The target, a carrier domain-containing protein from Pseudomonadota: MSSTAQPPIPASGDASEQSPIEKELAVLLVNALNLEVAPEDIVPTDPLYGEGLGLDSIDILEVALEVSRRYGFQLRSDDERNQQIFQSLRTLATHVAEHRVAT

The starting design, an 86-residue minibinder: RRRRKRSRRSSSEEVEEYIRELKDLMREFLATDDLSDEEREYYLDEFYDLYDELEEELEEVKDPEDAKRIKKALRLIEKAIAYLKA

Here is the predicted structure of the unmutated complex.
């Protein structure tokens, strides 16, 4: 809370700019799921499923498992917020950052 | 376009049932913090059982889309087992 500067806020509308944690997760997604997109080309606010990356429910569970293993906490796909958590690269990254380290 | 009205489950319906079982099992597994030894053994047993069932279905499946879904499911189970053994 006592940070001397506000963190850069992706909500300023740059949907294509990946934060450091988003870059880490993009590589994880591509490698774990053998995606055909380059990690840097994943738009952080695009849906993970459907027209975005086209992931299905099995893919989402695989992501949850891989993230849990990589970051050392249980990423719960059936959390009551799980639709928001897995909505996009950005929402996933926000959740991971919150569990990894607070301030 | 999907027909579900057979007197017995079609191959596609069996695949869907096993996939549903896998998804339910994964959701329960991922929702559990700090697995006890008993919980770890339970999930390992369940994942091995489901793996065997899906392998058998893969040998009998005729629909290529079902085969792809089974292979993806087997990959997920392998990762879950590896996680539980680590």

The site was a mostly helical surface, where target I58, L61, A64 and L65 formed a hydrophobic patch bordered by acidic D56, D59, E62 and E66. The binder met it with helices 1 and 3. Nothing was assayed; all structures and binding effects were computed. Each trial mutated the template, the best binder up to that point.

## Trial 1

K72→M/A80→L altered helix 3, where K72 formed salt bridges with target D56 and D59, and A80 grazed target L65. The predicted outcome was a large loss of engagement. L80 packed against L65, but M72 only brushed D59. Losing the charge pairing probably outweighed the added packing.

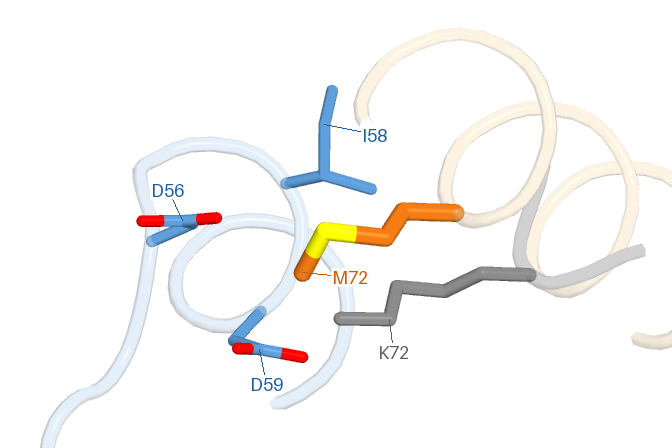
K72→M, with the old side chain gray, the new one orange, and target D56, I58 and D59 blue. Here and below, any dashes link polar atoms that lie close in one sampled model; the discussion ignores those that don't recur across predictions.

## Trial 2

K23→M/M26→W altered helix 1, where K23 hydrogen-bonded to target S57 and M26 lay against target L61 and L65. With these mutations, binding was expected to weaken sharply. M23 lost the hydrogen bond, and although W26 gained one to the L61 backbone, binder L30 left L65. The bulky indole may have crowded the patch.

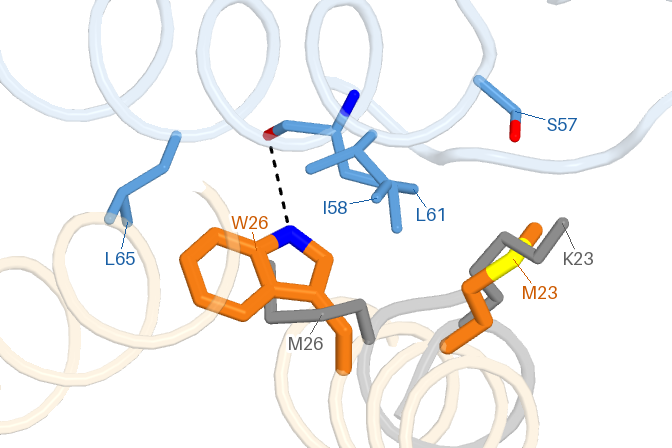
M26→W and K23→M with target S57, L61 and L65.

## Trial 3

In R27→M/A31→W/L76→N/K79→S, the first two residues had only marginal contacts. L76 covered target I58, L61 and E62, and K79 paired with target E62 and E66. The variant was modelled as looser than the template. M27 and W31 gained packing around target D78, but N76 left L61, S79 offered only hydrogen bonds, and binder R75 lost its bridge to E62. Peripheral gains apparently could not offset these losses.

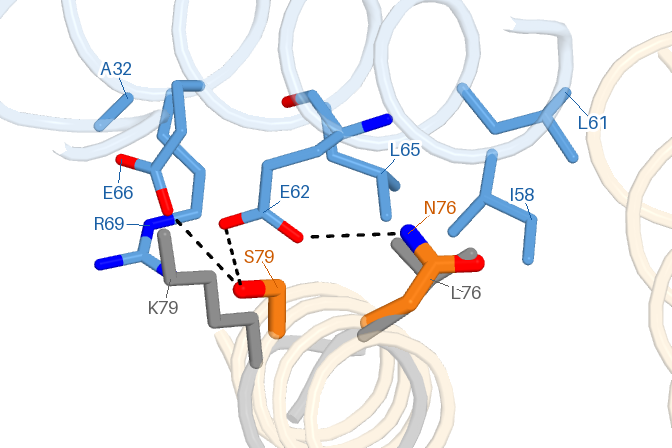
K79→S and L76→N with target I58, L61, E62 and E66.

## Trial 4

K23→R/M26→Q/L30→F/K72→I replaced the partners of target S57, L61, A64 and D56, respectively. In predicted binding, this was a long step backward. No reliable pose emerged, leaving the cause unclear, though isoleucine could not have kept K72's salt bridges.

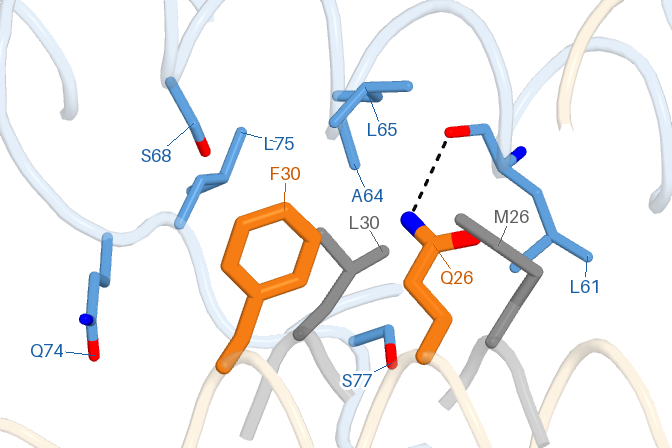
L30→F and M26→Q with target L61, A64 and L65.

## Trial 5

L30→F/L76→F enlarged two leucines, the first resting on target A64 and L65, the second on target I58, L61 and E62. This variant's computed binding was weaker than the template's. F30 kept its partners, F76 traded I58 for L65, and binder M26 lost L65. The rings probably fitted the patch less well than leucine.

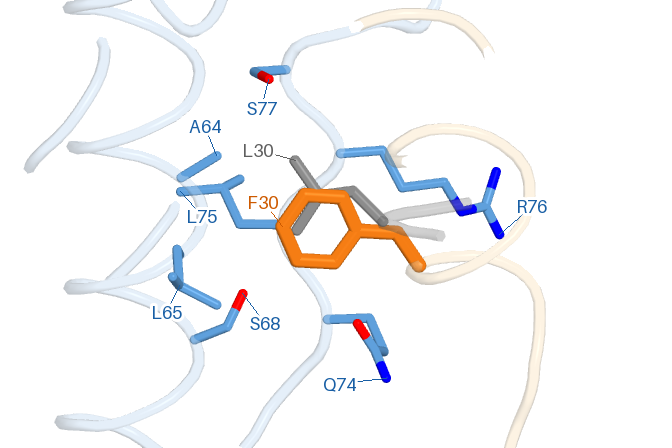
L30→F with target A64 and L65.

## Trial 6

D33→P/A86→Q changed two loop residues: D33 formed a salt bridge with target R76, while A86 had no stable partner. The predicted effect on engagement was an improvement, and the variant became the template. P33 and Q86 merely grazed target Q74 and R69, respectively, but binder L30 gained packing and a backbone-to-backbone hydrogen bond with target L75. Replacing the aspartate may have let the end of helix 1 settle against the target's loop.

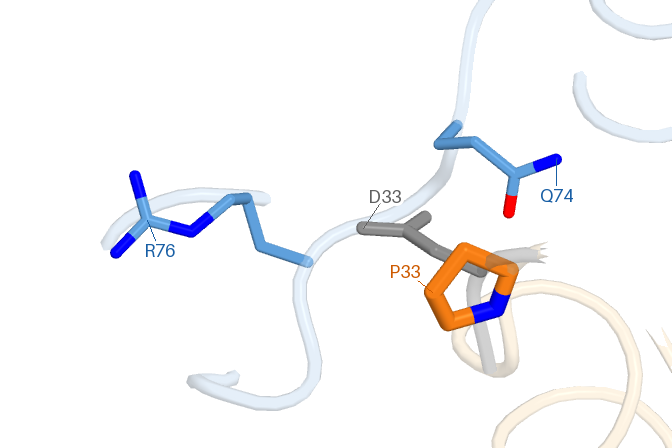
D33→P with target Q74 and R76.

## Trial 7

I19→R/L76→I changed two residues touching target I58, with L76 also reaching target L61 and E62. Once these were applied, binding was expected to weaken. R19 bridged to target D56 and binder L22 picked up I58, but I76 missed L61, and binder L30 lost target A64 and L75. The new charge pair seemingly did not repay the lost packing.

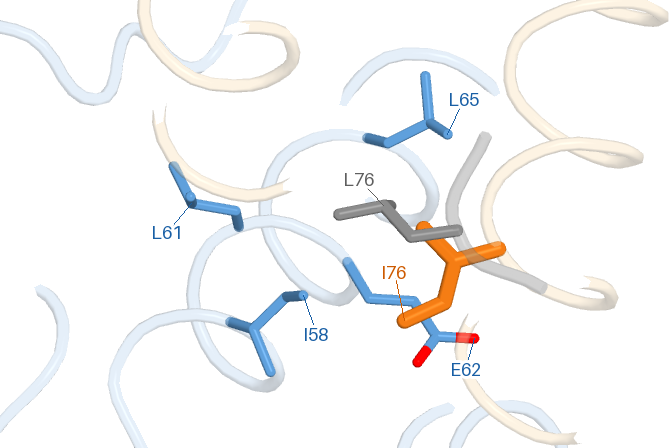
L76→I with target I58, L61 and E62.

## Trial 8

In R1→S/R6→Y/E21→D/K23→E, only K23 had steady contacts, with target S57 and L61. The variant was modelled as tighter and became the template. E23 kept the S57 hydrogen bond and L61 packing, and the other three remained without steady partners, so these contacts did not explain the gain. Charge redistribution may have contributed.

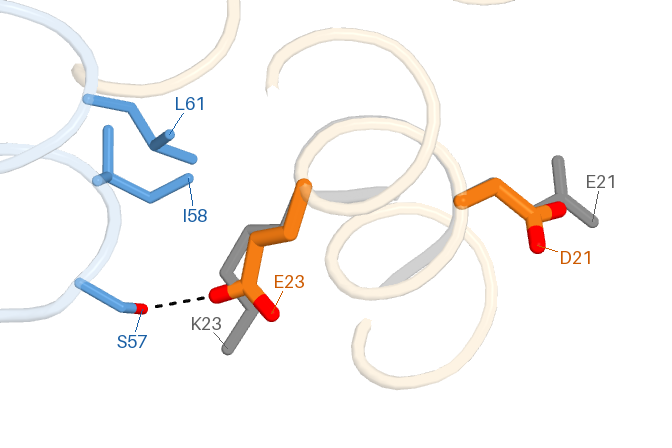
K23→E and E21→D with target S57, I58 and L61.

## Trial 9

In E16→R/E23→A/P33→E/Y83→Q, E16 had no stable partner, E23 bonded to target S57, P33 now rested on target Q74, and Y83 covered target L65 and R69. For predicted binding, this was a step backward. E33 bridged to target R76, and binder L30 and T32 bonded to Q74, but L30 lost target L75. A23 and Q83 kept only glancing contacts, which probably added to the cost.

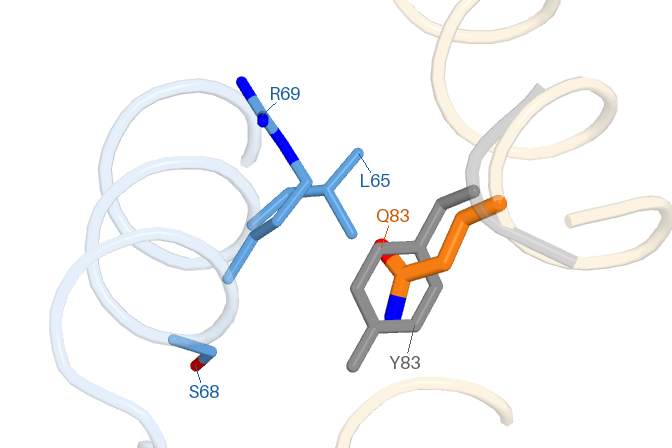
Y83→Q with target L65, S68 and R69.

## Trial 10

M26→E/A80→L changed a methionine lying on target L61 and an alanine grazing target L65. Computed binding was weaker than the template's. Both new residues packed against those partners, but binder R27 traded target L75 for a bridge to target D79, and binder L76 lost target I58. A carboxylate likely suited the hydrophobic patch poorly, though L80 may also have shifted helix 3.

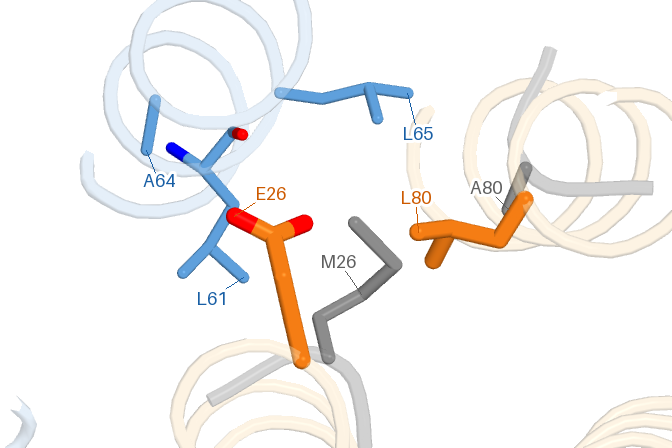
M26→E and A80→L with target L61, A64 and L65.

## Trial 11

E23→L/L30→S/K72→Y/A73→Y replaced the partners of target S57, L75 and D56, plus an alanine brushing target I58. The predicted outcome was a large loss. The binder could not be placed with confidence, plausibly because hydrophobic packing and salt bridges were removed together.

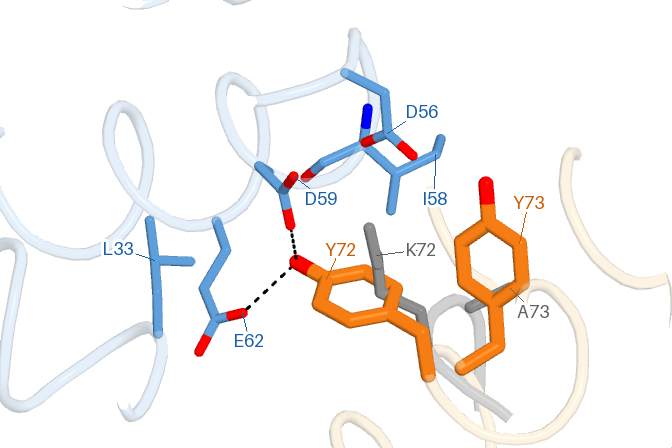
K72→Y and A73→Y with target D56, I58 and D59.

## Trial 12

In S11→L/P33→E/E59→R/A73→G, P33 lay against target Q74, A73 grazed target I58, and the others lacked steady contacts. Binding was expected to stay about the same, and the template was kept. E33 only brushed Q74, binder M26 gained target L65, and binder R27 lost target L75. Proline itself therefore seemed dispensable, at least while binder L30 kept its hold on L75.

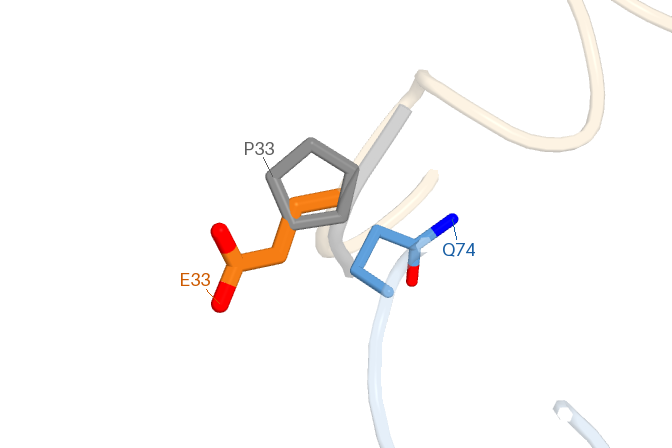
P33→E with target Q74.

## Trial 13

L30→F/K72→A/L76→R/K79→M replaced two leucines on the target's hydrophobic patch and two lysines paired with its acidic border. The variant was modelled as far looser, with no dependable pose. Removing charge from the border while adding it over the patch probably mismatched both.

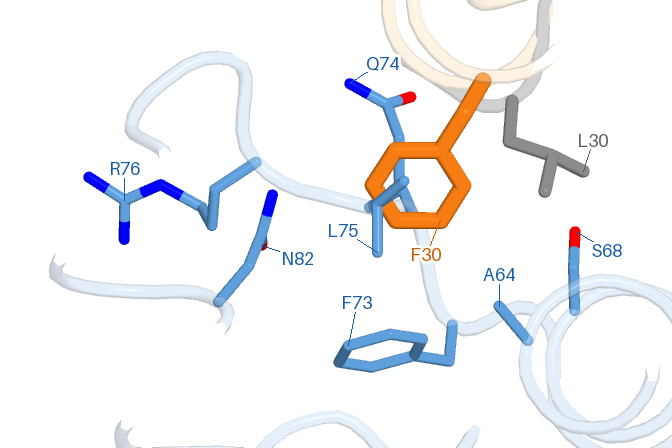
L30→F, laid onto the earlier design's pose, with target A64, Q74 and L75.

## Trial 14

In I19→L/L30→V/A31→I/A80→S, I19 touched target I58, L30 held target A64, L65 and L75, A31's backbone bonded to target Q74, and A80 grazed L65. Predicted binding fell back from the template's. L19 kept I58 and I31 packed against Q74, but V30 made only faint contacts and lost L75. Valine was probably too short.

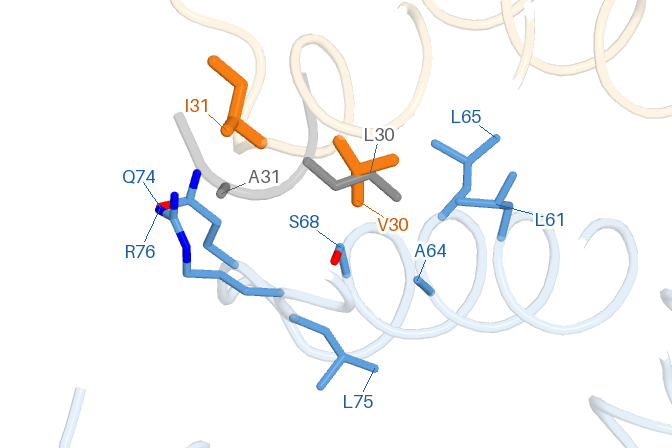
L30→V and A31→I with target A64, L65, Q74 and L75.

## Trial 15

A31→F/L76→A changed the alanine bonded to target Q74 and the leucine spanning target I58, L61 and E62. This variant's computed binding was weaker. F31 reached target L75, R76 and S77, but binder L30 lost its bond to L75, and A76 contacted only E62. Uncovering I58 and L61 likely contributed.

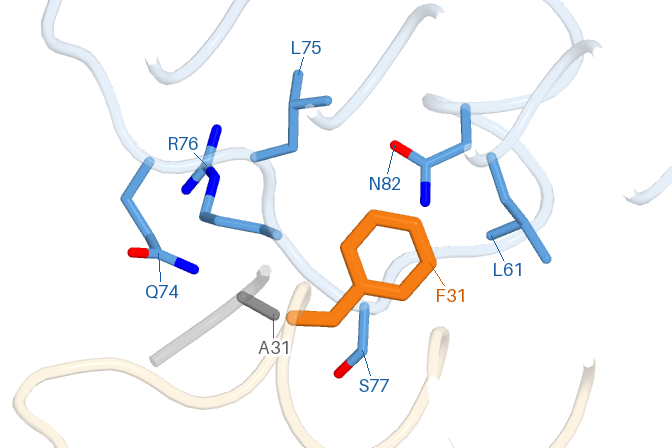
A31→F with target L75, R76 and S77.

## Trial 16

K72→R/L76→D changed the lysine paired with target D56 and D59 and the leucine over target I58, L61 and E62. The predicted result was a large loss, and no pose was reliable. Arginine preserved the charge, so the likelier cause was an aspartate facing hydrophobic residues and acidic E62, though neither mutation was tested alone.

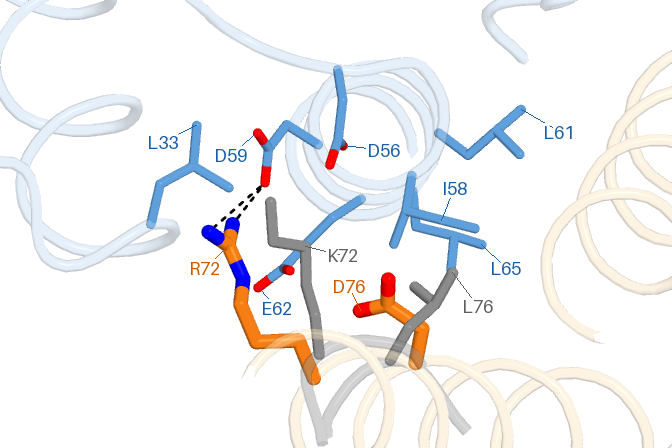
K72→R and L76→D with target D56, I58, D59, L61 and E62.

## The best design and what the target wants

The best predicted binder came from trial 8 and carried R1→S/R6→Y/E21→D/K23→E/D33→P/A86→Q: SRRRKYSRRSSSEEVEEYIRDLEDLMREFLATPDLSDEEREYYLDEFYDLYDELEEELEEVKDPEDAKRIKKALRLIEKAIAYLKQ

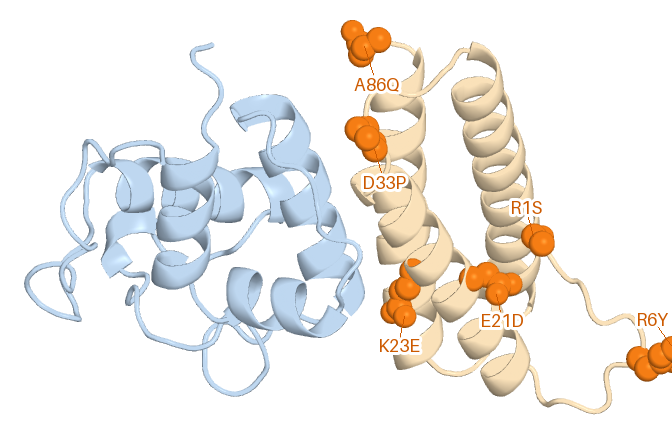
The final complex, with the target pale blue, the binder pale orange, and side chains that differ from the start as orange spheres.

Its interface was modelled with confidence, but mutations always came in groups, so preferences at single positions remained inferences.

The predictions favored medium-sized hydrophobic side chains at binder I19, M26, L30 and L76 over target I58, L61, A64 and L65, with aromatic Y83 against target L65 and R69. Along the acidic border they favored positive charge, with K72 facing target D56 and D59, and K79 facing target E62 and E66. Every variant that replaced K72 fared far worse in the predictions. They also favored a hydrogen-bonding residue at binder position 23 for target S57, and a loop around position 33 that let L30 pair with the backbone of target L75.

The changes to avoid were removing either lysine, shrinking the two leucines, putting aromatic or polar residues at binder positions 26, 30 or 76, and gaining peripheral contacts at the expense of the central packing.